# A minibinder against a DUF4377 domain-containing protein

The target was a DUF4377 domain-containing protein from Bacteroidota, and the sequence used may represent a single domain of it. Its binding site was built mostly from loops, which presented aromatic and aliphatic side chains among many acidic ones.

Target sequence: MKQFSILLLGFMAISVRAQPEAIIKEISIAPFLVYQNYEHFKRLCLSSPNSAAEFIEGFDFAWGYQYQLKVEESKLEPALSDGTEYEYRLVEVISKTKVADSTEGALFLDSKRYYYDLDSSEAAMNSTFKMLNDSTFLYFDAVEIEVPQKLKAPFRQILLGEKKQIGRFVFLESDRIRLVKL

The binder was a 93-residue miniprotein that met this site with four strands, a helix and a loop.

Starting binder sequence: MAKKLVIYVLGATENDGEYRFFLKVITYDDGKATVQFYEVRLIGNYSALKRKLPSIRLEFDADDVDLSDLDEDEVKEKLAEVLVEKAKEKGLI

A model of the two together, with the target as the first chain:
Amino acid sequence: MKQFSILLLGFMAISVRAQPEAIIKEISIAPFLVYQNYEHFKRLCLSSPNSAAEFIEGFDFAWGYQYQLKVEESKLEPALSDGTEYEYRLVEVISKTKVADSTEGALFLDSKRYYYDLDSSEAAMNSTFKMLNDSTFLYFDAVEIEVPQKLKAPFRQILLGEKKQIGRFVFLESDRIRLVKL
Amino acid sequence: MAKKLVIYVLGATENDGEYRFFLKVITYDDGKATVQFYEVRLIGNYSALKRKLPSIRLEFDADDVDLSDLDEDEVKEKLAEVLVEKAKEKGLI
Repeated sequence: MKQFSILLLGFMAISVRAQPEAIIKEISIAPFLVYQNYEHFKRLCLSSPNSAAEFIEGFDFAWGYQYQLKVEESKLEPALSDGTEYEYRLVEVISKTKVADSTEGALFLDSKRYYYDLDSSEAAMNSTFKMLNDSTFLYFDAVEIEVPQKLKAPFRQILLGEKKQIGRFVFLESDRIRLVKL
Repeated sequence: MAKKLVIYVLGATENDGEYRFFLKVITYDDGKATVQFYEVRLIGNYSALKRKLPSIRLEFDADDVDLSDLDEDEVKEKLAEVLVEKAKEKGLI
């Protein structure tokens, strides 16, 4: 008695385009945000020495900490019209290390949020600075800058829009810095 | 072809209870991605949302948000509405 079993293999002939897959990477994030001048407005964004990451979905950034992250880097197809080629999503914070008290950063200081003139009725919205007290200013609604007495005069030139320049600083606490040089 | 809308919240400013959020809006349609930038206005307390910058990426299916045939002011109003709704859904506010 012979029994023949016919195995019916389902075959799906699929014409498949190879699609790029997201890559899991480890990247470094600097302990401060950096100024970026877009065509339409200015902002502070992330800075990574070993990736293109300027924005990472789900990442809770804090000033004064050096980060090592595991991220998902997804290639955009097509690339965006602004030239962006990658998106980043946080997978894991590998480390968050408070920088030494003496660690310095640099930040471009520019008192105007837009590169074109606004109506005088919106002048407050054009300012990148808000005075919190005589010595402390909120910059881009993101970081508090403490200005020591000896730097107040040159800093006022920046507030008035007479100068734009790099300021060097040290870290005080989360989201607060002190200028040390203009 | 599936249509998709993505919003990146790039920055914010606050003055006297008025928040403005700077958005990068990406529309995916028929294999093309179009990038547009908007500034939207919100009245109220959105400090919790502001503190999440620069990490807010919101994704919408076309059925949830349709910007076609809207003028710029209507687009800004719609974007402000869906930003708040989605942020609440994700526990950002």

All structures were computed, and every effect on binding reflected a prediction model's assessment of the interface, not a measurement. A script chose the mutations, and each mutant was made from and compared with the incumbent, the best design up to that point.

## The face of the binder's sheet

F22E+K24E was predicted to weaken binding greatly. On the binder's second strand, Phe22 had rested against the target's Phe41, Arg113 and Tyr114, while Lys24 had formed a salt bridge with target Asp82 and a hydrogen bond with Thr84. The mutant could not be placed reliably on the target. Losing an aromatic surface and setting a carboxylate beside Asp82 were both plausible causes, and their effects could not be separated.

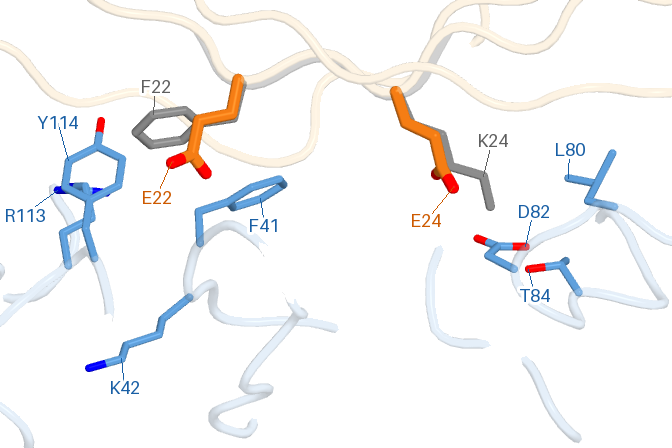
F22E+K24E laid onto the incumbent's pose, with old side chains in gray, new ones in orange, and target residues including Phe41, Asp82, Thr84 and Tyr114 in blue. Dashes in these pictures mark polar contacts in a single prediction; some don't hold up in repeat predictions, and the text doesn't count them.

Y8F+K24H was also a much poorer predicted binder. Tyr8, on the binder's first strand, had lain against target Phe55 and Glu87 and hydrogen-bonded to the latter. Phenylalanine kept the ring without the hydroxyl, while histidine, shorter than lysine and mostly uncharged, was probably a poor partner for target Asp82. No dependable complex emerged to show which change mattered more.

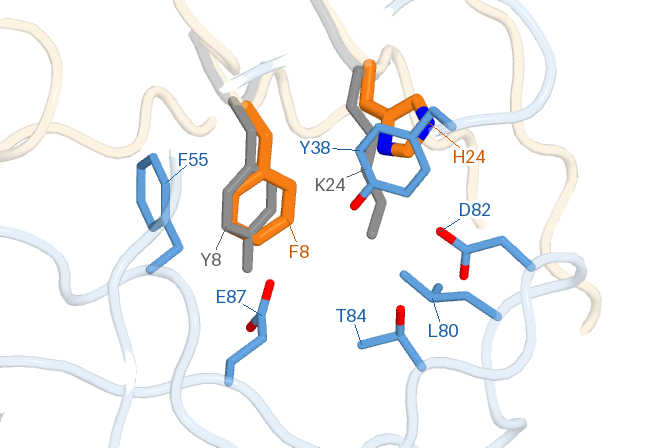
Y8F+K24H superimposed on the incumbent's pose, near target Phe55, Glu87, Asp82 and Thr84.

F37I left predicted binding about the same and was not kept. On the binder's third strand, Phe37 had contacted target His40, whereas isoleucine leaned on target Tyr38. Elsewhere, the backbone of binder Ala12 gained a hydrogen bond to target Arg113, and binder Asn15 met target Met125. An aromatic ring at position 37 thus seemed dispensable in this design.

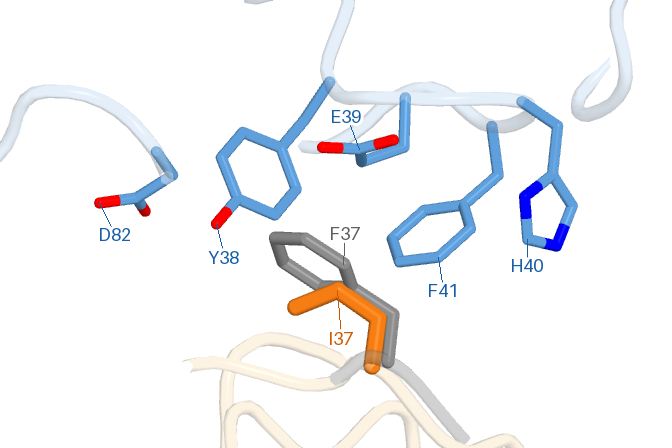
F37I beside target Tyr38, His40, Phe41 and Asp82.

With F37L+E39R, predicted binding weakened sharply. Binder Phe37 had touched target His40, and Glu39, further along the same strand, had hydrogen-bonded to target Tyr114; the mutant's own placement was uncertain. Since isoleucine had been tolerated at position 37, suspicion fell on the charge reversal at 39, although leucine differs in shape and could not be cleared.

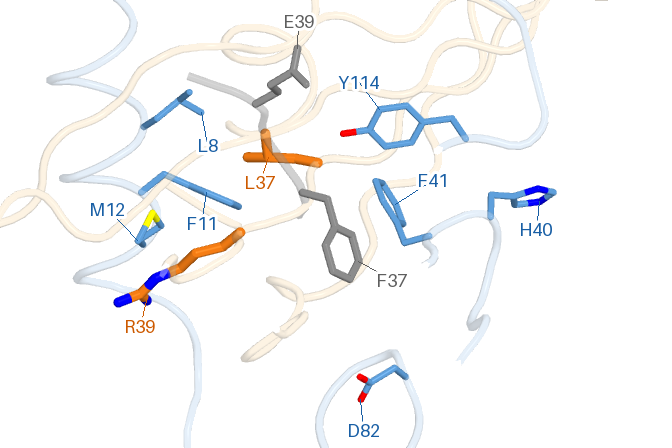
F37L+E39R with target residues including His40, Phe41, Asp82 and Tyr114.

F22V+K24Q made a far poorer predicted binder, with no well-defined bound arrangement. Valine was hydrophobic but perhaps too small to replace a ring spanning target Phe41, Arg113 and Tyr114. Glutamine could donate hydrogen bonds but could not reproduce the salt bridge to target Asp82. This pair of binder positions was therefore sensitive even when no negative charge was introduced.

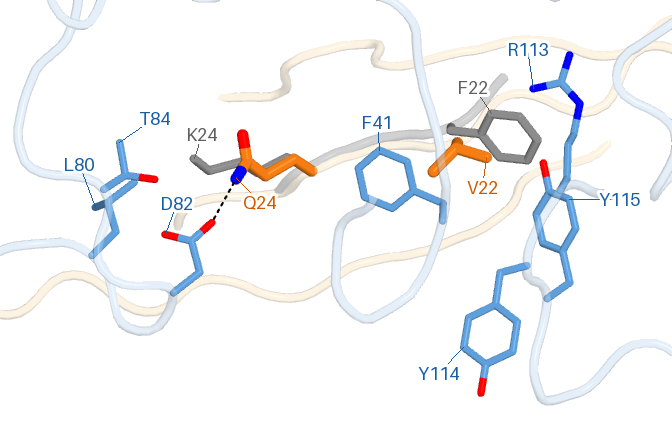
F22V+K24Q with target Phe41, Asp82, Thr84, Arg113 and Tyr114.

T13S+I26R was predicted to weaken binding severely. Thr13, on the binder's first strand, had touched target Met125 and hydrogen-bonded to Asp141, and Ile26, on the second, had rested on target Leu80. The mutant's contacts could not be read with confidence. A long, charged side chain facing a leucine looked more disruptive than the loss of threonine's methyl group, but neither mutation was tested alone.

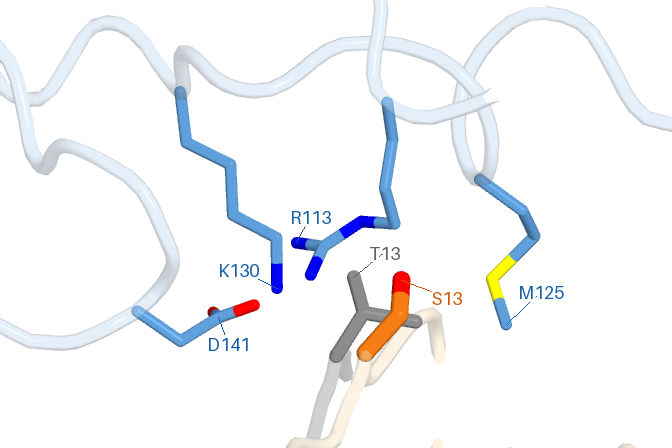
The T13S mutation of T13S+I26R, with target Arg113, Met125, Lys130 and Asp141.

## The fourth strand and target Glu57 and Glu87

R57N alone gave a much poorer predicted binder. From the binder's fourth strand, Arg57 had stretched along target Phe55 and Glu57 and formed salt bridges with Glu57 and Glu87. With asparagine there, no convincing complex was found. A short, neutral amide presumably lacked both the reach and the charge to engage this acidic patch.

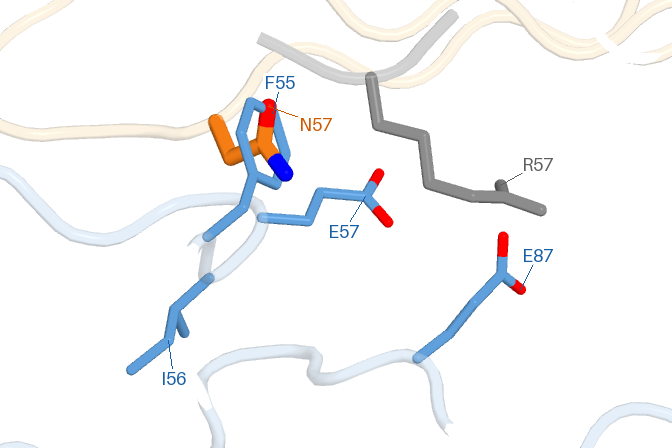
R57N laid onto the incumbent's pose, beside target Phe55, Glu57 and Glu87.

A33S+R57N was likewise predicted to weaken binding greatly. Ala33, on the binder's third strand, had only grazed target Pro78 and Leu80, and the mutant again had no reliable placement. Removing binder Arg57 was enough to account for the result, so little could be said of the serine except that it brought no rescue.

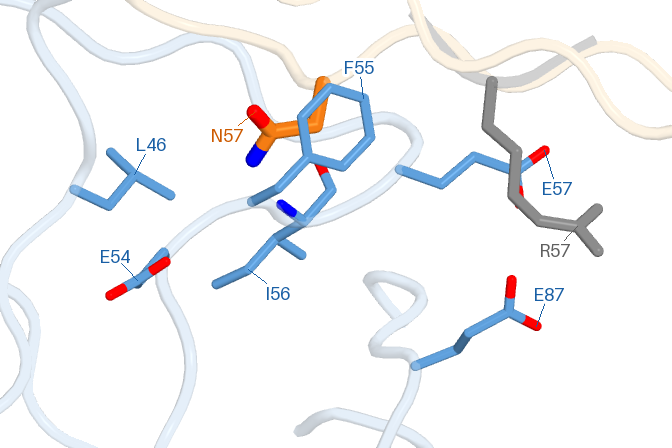
The R57N mutation of A33S+R57N on the incumbent's pose, with target Leu46, Phe55, Glu57 and Glu87.

## Around the target's acidic loops

K24E+I26V proved a far poorer predicted binder. Binder Lys24 had engaged target Asp82 and Thr84, and binder Ile26 had met Leu80 in the same target loop. Valine merely trimmed a hydrophobic side chain, whereas glutamate turned an attraction to Asp82 into a likely repulsion. The charge reversal was the more probable cause, though there was no trustworthy structure to confirm it.

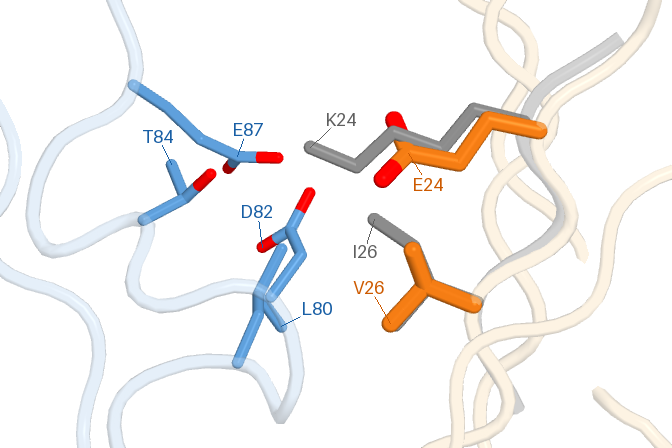
K24E+I26V overlaid on the incumbent's pose, near target Leu80, Asp82 and Thr84.

K50V was predicted to strengthen binding, and this mutant became the incumbent. Lys50, on the binder's first helix, had formed a salt bridge with target Asp141, which valine scarcely reached. Binder Thr13 also lost its hydrogen bond to that aspartate. In exchange, the backbone of binder Ala12 bonded to target Arg113, and binder Asn15 and Glu39 settled against target Met125 and Tyr114, respectively.

These contacts did not fully explain the gain, since those of Ala12 and Asn15 had also appeared with F37I, to no benefit. The salt bridge may simply have been worth little, as often happens when pairing charges barely repays the cost of desolvating them.

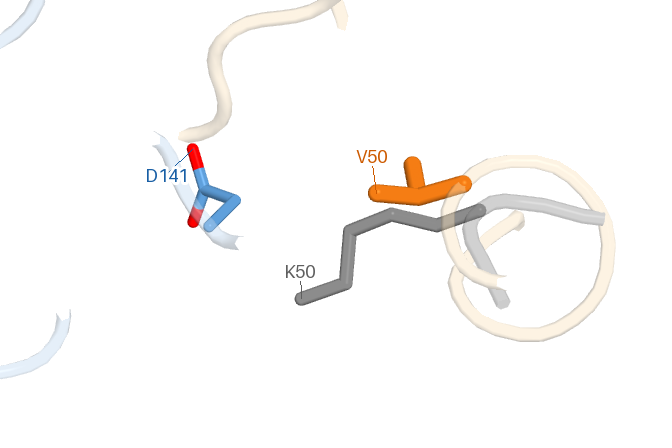
K50V next to target Asp141.

Against the new incumbent, K24Q+S55F was a much poorer predicted binder. Ser55, in a binder loop, had nestled against target Gly58 and Phe59, with a main-chain hydrogen bond to the backbone of Gly58. A bulky ring might have prevented so close an approach, but the mutant's position was unresolved. It also lacked the lysine facing target Asp82, so the loss could not be assigned to either mutation.

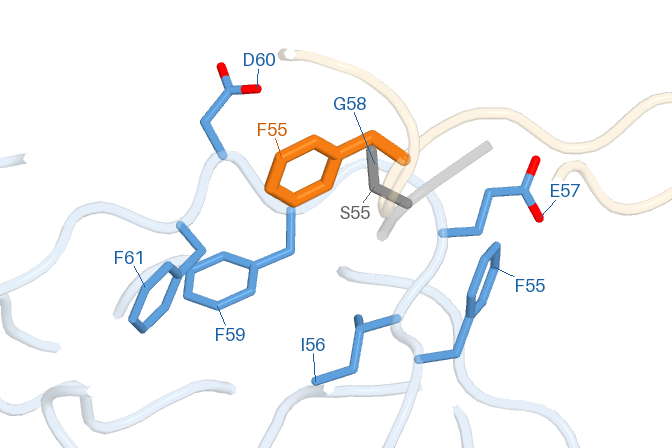
The S55F mutation of K24Q+S55F on the incumbent's pose, with target Glu57, Gly58, Phe59 and Asp60.

R57S weakened predicted binding drastically. In this incumbent, binder Arg57 had lain against target Phe55 and Glu57 and paired with Glu87. Serine, like asparagine before it, yielded no credible complex, reinforcing the inference that a small polar group could not stand in for a long cation here.

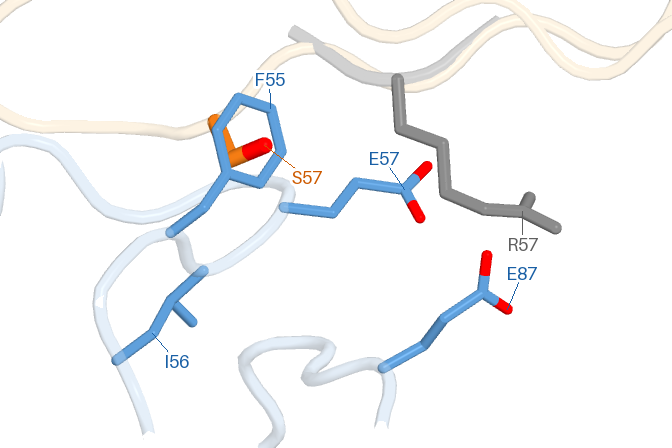
R57S superimposed on the incumbent's pose, near target Phe55, Glu57 and Glu87.

For K24M+G31D, the prediction was again far weaker binding. Methionine resembled lysine in shape but lacked the ammonium group that had bonded to target Asp82 and Thr84. Gly31, in a binder loop, had only brushed target Pro78, yet aspartate could have strained that loop or added unwelcome charge near an acidic surface. With the mutant's placement in doubt, either explanation remained open.

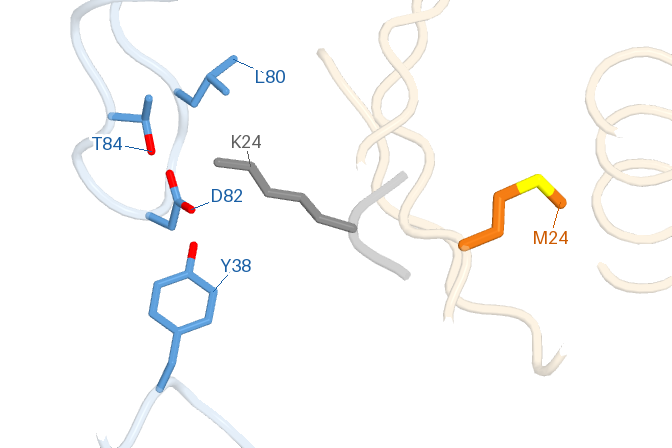
The K24M mutation of K24M+G31D on the incumbent's pose, with target Tyr38, Leu80, Asp82 and Thr84.

## The surface around target Phe41 and Arg113

T13H+F37Y was a better predicted binder, and both mutations joined K50V in the incumbent. Binder Thr13 had contacted target Arg113 and Met125 and hydrogen-bonded to the methionine's backbone. Histidine preserved the packing and bonded instead to target Arg113 and Asp141. Binder Phe37 had lain against target Tyr38 and His40, whereas tyrosine met His40 and Phe41 and added a hydrogen bond to target Asp82. Each new side chain combined a flat ring with a polar group, which plausibly suited this mixed surface, but neither could be credited separately.

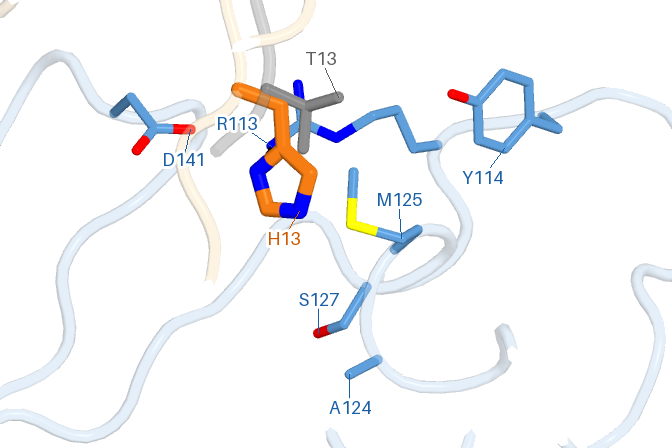
The T13H mutation of T13H+F37Y, with target Arg113, Tyr114, Met125 and Asp141.

F22Y+I26V was predicted to strengthen binding further and was carried forward. Where binder Phe22 had rested on target Phe41, Arg113 and Tyr114, tyrosine stayed against Phe41 and hydrogen-bonded to Tyr114. Binder Val26 retained the contact with target Leu80. Nearby, binder Ala33 now pressed on Leu80 and made a main-chain hydrogen bond with the backbone of target Ser81, perhaps because the smaller valine let that loop approach. Binder Arg57 also traded its packing against target Phe55 for packing against Glu87.

The gain belonged to the pair of mutations. It did, however, show that valine could be accommodated at position 26, which pointed more firmly to glutamate as the trouble in K24E+I26V.

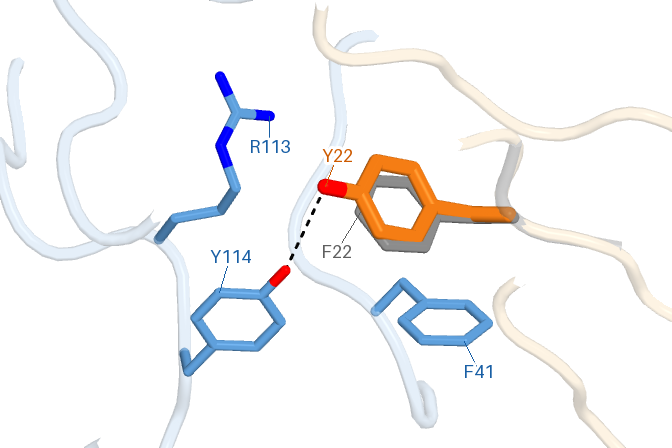
The F22Y mutation of F22Y+I26V, with target Phe41, Arg113 and Tyr114.

## The interface as a whole

The best design overall carried T13H+F22Y+I26V+F37Y+K50V. It was a far better predicted binder than the starting design, and its interface was modelled with confidence.

Final binder sequence: MAKKLVIYVLGAHENDGEYRFYLKVVTYDDGKATVQYYEVRLIGNYSALVRKLPSIRLEFDADDVDLSDLDEDEVKEKLAEVLVEKAKEKGLI

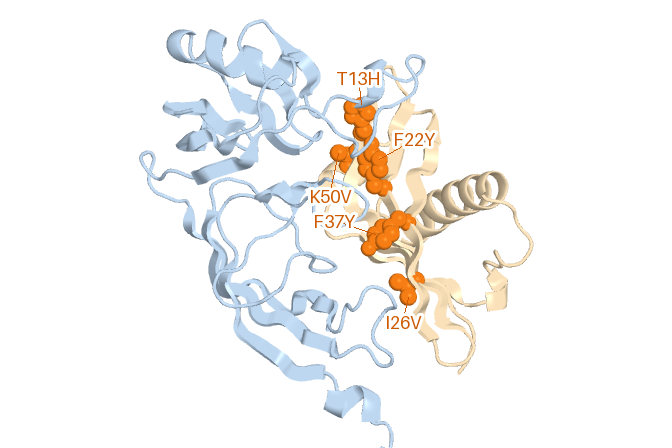
The whole final complex, with the target in pale blue, the binder in pale orange, and side chains that differ from the start as orange spheres.

The predictions favored long, positively charged side chains at binder positions 57 and 24, facing target Glu87 and Asp82. The case for Arg57 was the most direct, because replacing it alone was very costly. Every mutant lacking Lys24 also fared badly, although each carried a second mutation. Positive charge was not preferred everywhere: at binder position 50, valine outperformed a lysine paired with target Asp141.

Across the binder's sheet, the predictions favored rings able to hydrogen-bond, namely His13, Tyr22 and Tyr37, with a small hydrophobic residue at position 26 against target Leu80. All of these arrived in paired mutations. Binder Tyr8, Glu39 and Ser55 kept hydrogen bonds to target Glu87, Tyr114 and Gly58 and seemed worth preserving, though none was changed alone. Salt bridges from binder Glu14, Arg20 and Lys52 to target Lys130, Glu122 and Asp60 persisted but went untested.

The changes to avoid, according to the predictions, were chiefly short neutral residues at binder position 57 and neutral or acidic ones at 24. Less certainly, they included losing the ring at 22, placing arginine at 26 or 39, and adding bulk at 55.